# Swap by swap: a minibinder for a DUF3291 protein

Our target is a DUF3291 domain-containing protein from Gammaproteobacteria.

Target sequence: MARYELAQSNLARMRGPIDSNVMAGFVAKLEPLNALADQSPGFVWRYQTDAGDATEVRVFNDELILFNMSVWDSLSALEDYVYRSQHVEALQQRASWFERWPKASLVLWWVEAGHQPSVEEAKERFESLWARGPSAGAFSFSRRYPPPDAVAAEAQESR

Starting minibinder: EPFSARIDLRTKAKDAKELAEEVASEFLPGATDVEISYYDDDPDFPFAILKYKKGGKSFILNAFMAKDDDDDDDDDDKERDLTMYIEEEDDQ

Structure prediction before any mutation:
């Protein structure tokens, strides 16, 4: 049984309010994509309000910033979900819905199995990534870090 | 059950356009109705999408490569991870 699970969070700045015409295509994809994630191998948990998604959450004082967060049993499990055609269709259209983000818009970090990270925890991980770049506590798809128990085992063998 | 597969390879492609061209030339000989799109708008997540028909069936191939933080694009011998995900589409 794995001691660690992968947390993922992303931010996106909408081109208009979530109930606007410009966001309608994105809103239409929310429930299908959340259902796809829920059914994906290795899915553990996603942050949601009573509405069934995270679109009501405001991490920063900007009404146009959307927040999303999920936990997966491995990086490979998250990648398999991201690469699915239904999710990729949303990626194709994201420029029509969201502004270019001047900072990293996605952060990854390891949590102990069964831990459900808070919105404040995700905010701290974004701030770490923005201030100091990728690290074992806050990283990206392009700069990956292994779970802490693999790092500890590797350090014992090397030293 | 609709066909799906994941293929992990290495690529020397420097951007999503080169990735799309490489994937099309290597994996789609004999395919028809080929539609190719590529996206470089997120520097951490460049990708290409190739839709095609083969054997009377429609497919979508999503190709992703990892970019390094150091942005070492002038290294012609540099290889990056390529993940391809192929799915059979529902009948059109």
């Amino acid at each position: 049984m794995a001691r660690y699970e992968l947390a993922q969070s992303n931010l996106a700045r909408m081109r208009g309010p979530i109930d606007s015409n410009v966001m309608a295509g994105f809103v239409a994809k929310l429930e299908p994509l959340n259902a796809l994630a829920d059914q994906s191998p290795g899915f553990v948990w996603r942050y949601q309000t009573d509405a069934g998604d995270a679109t009501e959450v405001r991490v920063f004082n900007d009404e146009l910033i959307l927040f999303n967060m999920s936990v997966w049993d491995s990086l490979s499990a998250l990648e398999d979900y991201v690469y699915r055609s239904q999710h990729v269709e949303a990626l194709q259209q994201r420029a029509s819905w969201f502004e270019r983000w001047p900072k990293a818009s996605l952060v990854l970090w390891w949590v102990e199995a069964g831990h459900q990270p808070s919105v404040e925890e995700a905010k701290e991980r974004f701030e770490s990534l923005w201030a100091r770049g990728p690290s074992a506590g806050a990283f990206s798809f392009s700069r990956r870090y292994p779970p802490p128990d693999a790092v500890a085992a590797e350090a014992q063998e090397s030293r | 059950e609709p066909f799906s597969a994941r293929i992990d390879l290495r690529t020397k492609a420097k951007d999503a356009k080169e990735l799309a061209e490489e994937v099309a030339s290597e994996f789609l000989p004999g395919a028809t109705d080929v539609e190719i799109s590529y996206y470089d708008d997120d520097p951490d997540f460049p990708f290409a999408i190739l839709k095609y028909k083969k054997g009377g069936k429609s497919f979508i191939l999503n190709a992703f490569m990892a970019k390094d933080d150091d942005d070492d694009d002038d290294d012609d011998d540099k290889e990056r991870d390529l993940t391809m995900y192929i799915e059979e589409e529902d009948d059109q």

Nothing here is measured in a lab: every structure and every outcome is a computer prediction.

## 1. N62D/F64R

We begin with N62D/F64R in the binder's fourth strand. Our baseline, the starting design, has no reliable placement on the target, so we cannot say what either residue touches. What this pair produces is weaker predicted binding. Two neutral side chains become charged, but this candidate cannot be placed either, so the cause stays open.

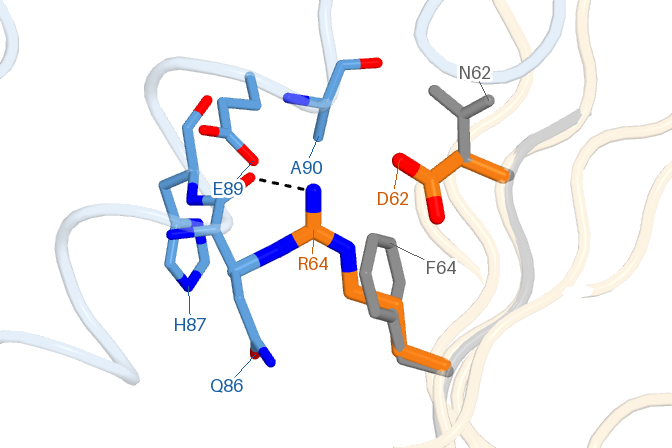
N62D/F64R near target Q86, H87, E89 and A90, with the old binder overlaid on the new pose, old side chains gray, new ones orange and target residues blue. The close-ups each come from a single predicted structure, whose polar contacts are dashed; the text counts only contacts that most of the models share.

## 2. Y39Q/E87Q

Next, Y39Q/E87Q puts glutamine into the binder's second and fifth strands, at positions with no known partners. The modelled interaction loses strength against the baseline. An aromatic ring and a negative charge disappear together, so we cannot blame either alone.

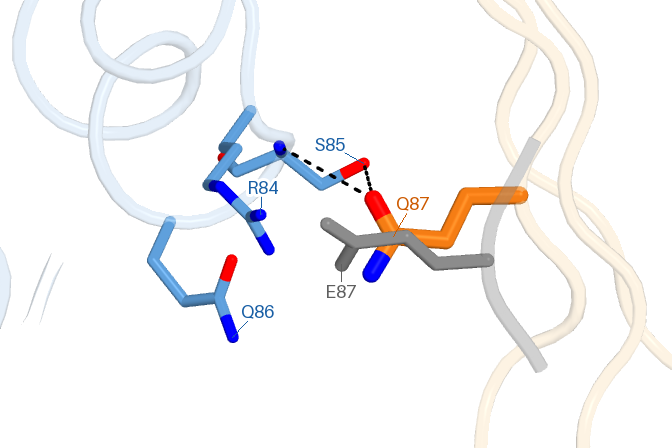
E87Q with target R84, S85 and Q86.

## 3. F45P

F45P replaces a binder loop phenylalanine whose contacts are uncertain. The variant shows poorer predicted binding. Proline removes the aromatic ring and restricts the backbone, and either could matter.

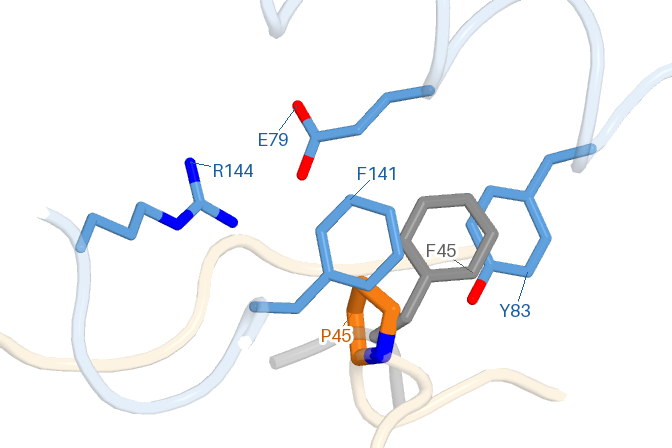
F45P near target E79, Y83, F141 and R144, with the old binder overlaid.

## 4. R6M/F64A

R6M/F64A changes the binder's first and fourth strands, again without known contacts. The computed result is weaker binding. Both swaps of F64 so far accompany a loss, but neither comes alone.

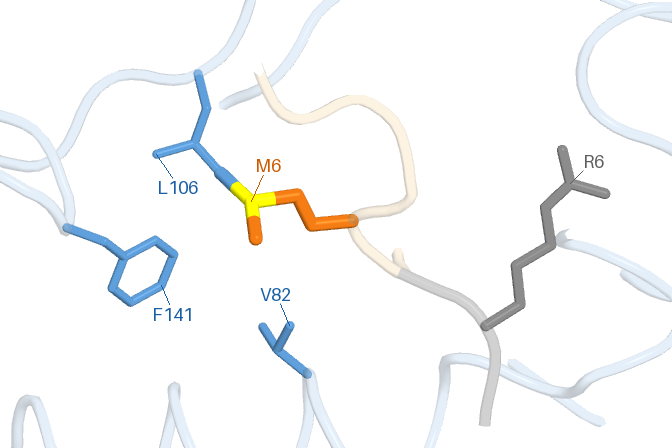
R6M near target V82, L106 and F141, with the old binder overlaid.

## 5. D69R

Now D69R reverses a charge in a binder loop with no established partner. The predicted interaction keeps roughly the strength of the baseline, and the swap is not retained. Perhaps this charge matters little while the binder remains unsettled.

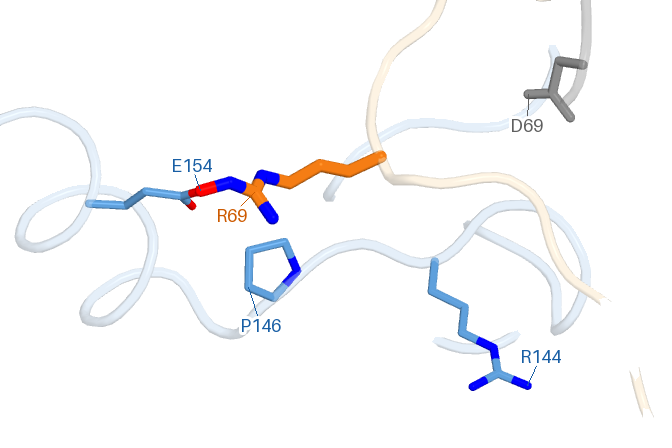
D69R near target R144, P146 and E154, with the old binder overlaid.

## 6. D68E/T83M

D68E/T83M lengthens an acid in that binder loop and puts methionine in the fifth strand. This candidate shows poorer computed binding. We have no dependable contacts, before or after, to explain it.

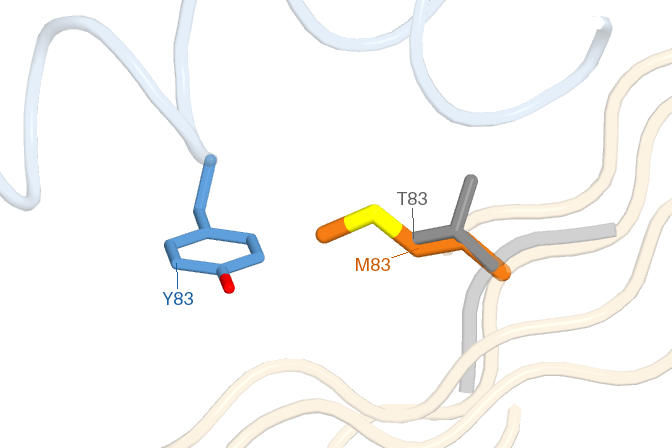
Binder T83M near target Y83, with the old binder overlaid.

## 7. F47Y

F47Y adds a hydroxyl to a ring in the binder's third strand, whose surroundings are uncertain. What it produces is weaker predicted binding. One possibility is that the position prefers a wholly nonpolar side chain.

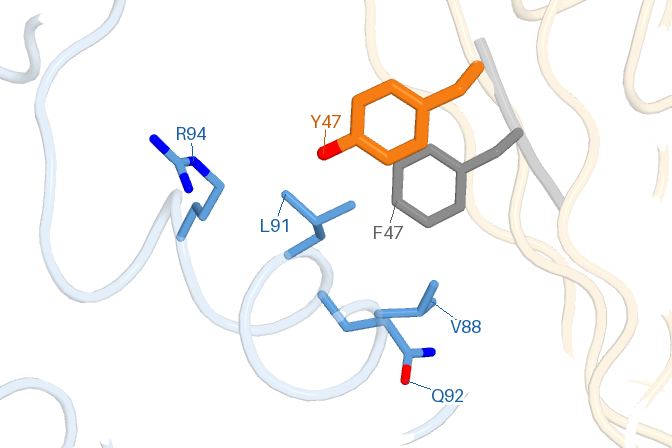
F47Y with target V88, L91, Q92 and R94.

## 8. D41N/F47Y

D41N/F47Y repeats that swap and neutralizes a binder loop aspartate, partners unknown. The modelled interaction loses strength against the baseline. Whatever asparagine does, it does not make up for the tyrosine.

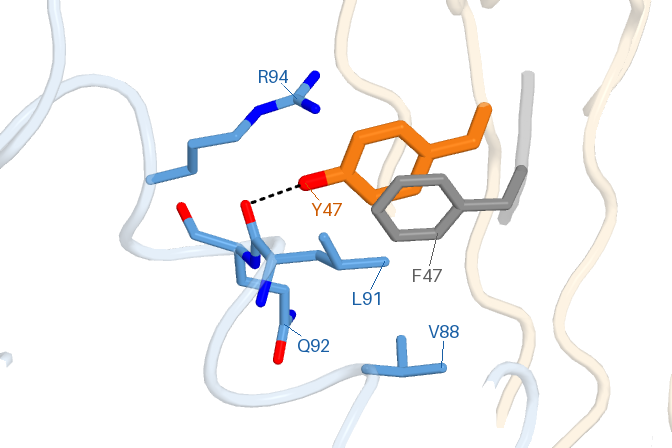
F47Y in this double swap, with target V88, L91, Q92 and R94.

## 9. D44E/F47K

Still without contacts to consult, we come to D44E/F47K, a longer loop acid and a charged strand residue in the binder. The variant shows poorer predicted binding. Every candidate making position 47 more polar has lost, which suggests a hydrophobic role, though lysine is never tested alone.

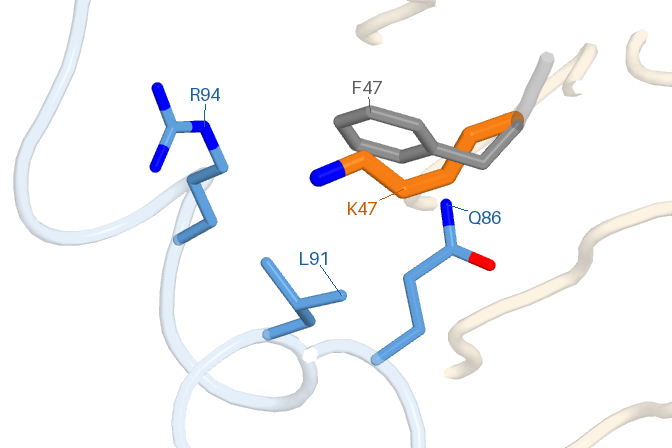
F47K near target Q86, L91 and R94, with the old binder overlaid.

## 10. T83M

Here is T83M by itself, replacing a binder threonine with no assigned contacts. The expected result is weaker binding. Threonine's branched side chain suits strands, so its loss might hurt the fold, here and in candidate 6.

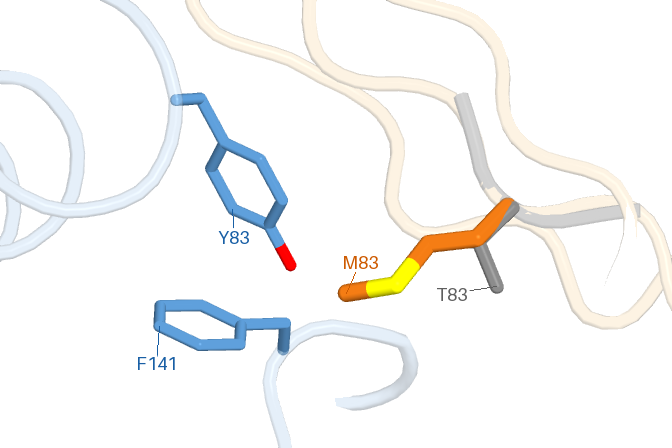
Binder T83M near target Y83 and F141, with the old binder overlaid.

## 11. D42Q

D42Q exchanges a binder loop aspartate, contacts unknown, for a longer, neutral amide. The predicted interaction gains strength, and this becomes our baseline.

Now we have a credible pose to read. Binder Q42 rests against target R94 and hydrogen bonds to the backbone of target E99 and W101. Unlike a charged aspartate, glutamine can donate hydrogen bonds to backbone carbonyls, which may be what anchors the loop.

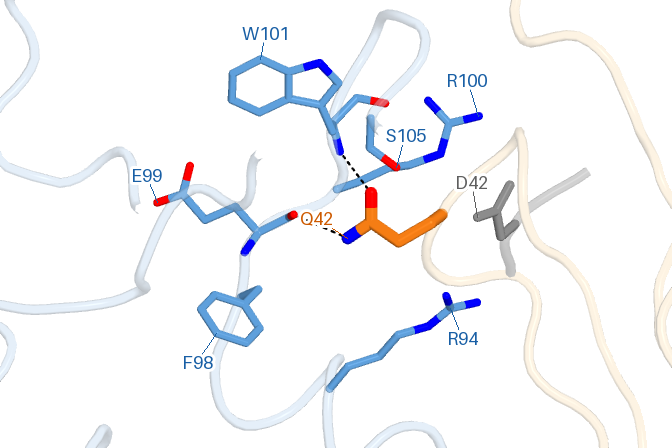
D42Q with target R94, E99, R100 and W101.

## 12. A66H

A66H enlarges a binder loop alanine that touches target F141 and S142. The variant shows better predicted binding, and we carry it forward.

Histidine keeps both contacts and adds a hydrogen bond to target Y83. Elsewhere, binder D44 and F45 stop packing against target A104 and R94, respectively, and binder N62 loses its bond to the target's Y83 backbone. A ring that can both pack and hydrogen bond apparently outweighs those losses.

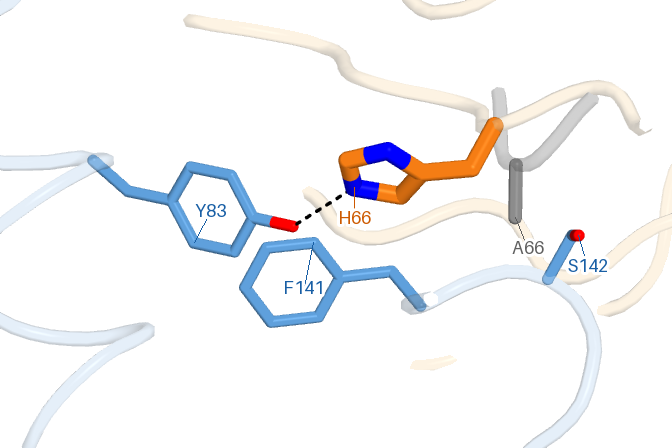
A66H with target Y83, F141 and S142.

## 13. I49V/D68L

Consider I49V/D68L. Binder I49, in the third strand, touches target V88 and Q92, while loop residue D68 hydrogen bonds to target S142. What the pair produces is tighter predicted binding, so both swaps join the baseline.

Binder V49 keeps only Q92, but binder F47 picks up V88. L68 trades the hydrogen bond for nonpolar contact with target L129 and P134. Binder N62 also regains its bond to the target's Y83 backbone and adds one to S85. The new hydrophobic contact plausibly helps, but we cannot divide the credit.

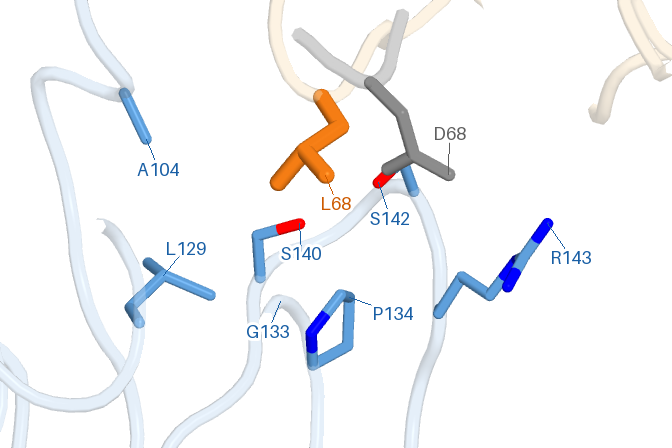
D68L with target L129, P134 and S142.

## 14. P43D

P43D replaces a binder loop proline that lies against target R100. The modelled interaction loses a great deal of strength, and the baseline stands.

The aspartate does form a salt bridge with target R94, but the pose shifts. Despite some new contacts, binder D41 no longer packs against R94, and binder R6 loses its packing with target E79. Proline's rigidity probably holds this loop in a shape worth more than an added charge pair.

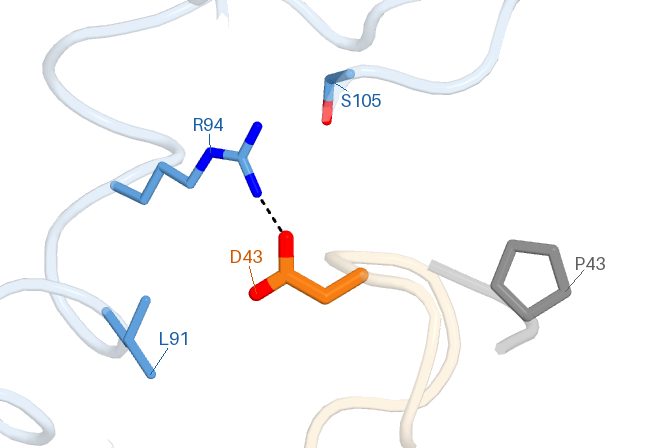
P43D near target L91, R94 and S105, with the old binder overlaid.

## 15. F64P/D69E

Now take F64P/D69E. Binder F64, in the fourth strand, contacts target Y83 and V88, while loop residue D69 only grazes target K103 and A104. The variant shows better computed binding and becomes the baseline.

P64 still touches Y83, and E69 has no lasting partner. Binder D44 now meets target A104 and S105 and hydrogen bonds to the L106 backbone. Binder R6 loses a salt bridge with target E79 but escapes the like charge of target R144. Proline usually disturbs strands, so the benefit may lie in these adjustments elsewhere, and neither swap is isolated.

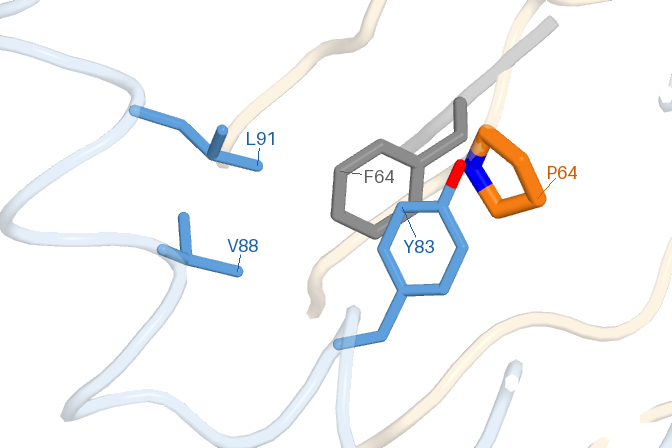
F64P with target Y83, V88 and L91.

## 16. Y39V/F45P

Y39V/F45P replaces two binder aromatics. Y39, in the second strand, touches and hydrogen bonds to target Q92. Loop residue F45 sits against target V82 and L91, and its backbone hydrogen bonds to target R94. What this pair produces is far weaker predicted binding, and it is dropped.

V39 makes no consistent contact, and P45 touches only target Y83. Binder D41 also loses target R94 and A95, including its salt bridge to R94. Losing both rings likely loosens this whole patch, though their shares are unknown.

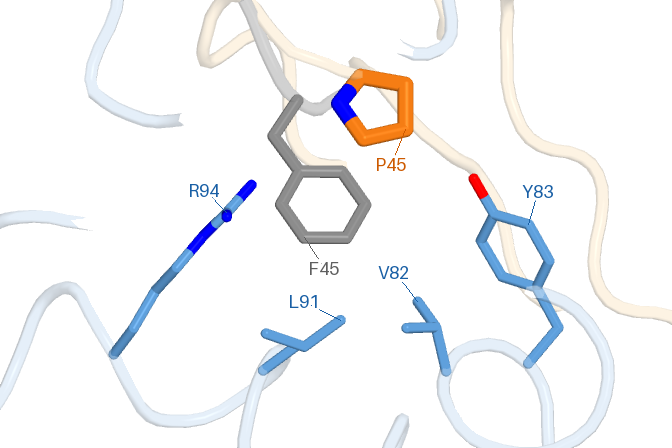
F45P with target V82, Y83, L91 and R94.

## What the target asks of a binder

Our best design is candidate 15, carrying D42Q/I49V/F64P/A66H/D68L/D69E, and it is predicted to bind far better than the start.

Its sequence: EPFSARIDLRTKAKDAKELAEEVASEFLPGATDVEISYYDDQPDFPFAVLKYKKGGKSFILNAPMHKLEDDDDDDDDKERDLTMYIEEEDDQ

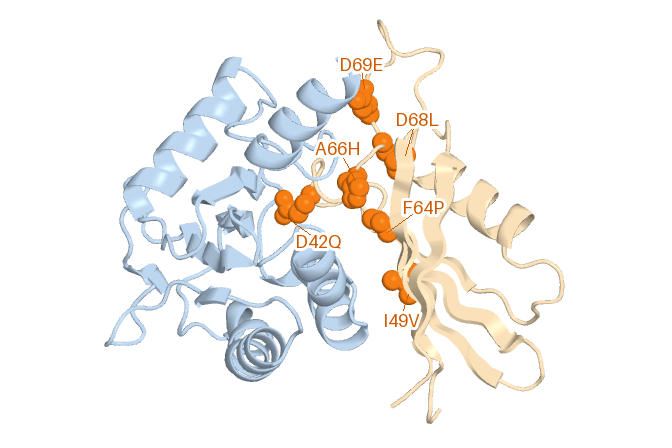
The final complex, with the target pale blue, the binder pale orange and side chains that differ from the start as orange spheres.

So what do the predictions favor? First, a binder loop fitted around target R94 and the stretch from E99 to L106. That means an acid at 41 for the salt bridge, glutamine at 42 and aspartate at 44 for hydrogen bonds to the target's backbone, and proline at 43, probably for shape.

Second, they favor aromatic cover for target V82, V88, L91 and Q92, supplied by binder Y39, F45 and F47. Histidine at binder position 66 suits target F141 and S142, although its hydrogen bond ends up with target R144. Smaller residues at 49 and 64 and leucine at 68 appear in gains, but only within double swaps.

Third, the final model pairs opposite charges, binder R6 with target D80 and binder E87 with target R84, while binder N62, P64 and Y85 gather around target Y83.

The predictions discourage added polarity at binder position 47, methionine at 83, proline at 45, and trading the proline at 43 for an acid, even one that gains a salt bridge.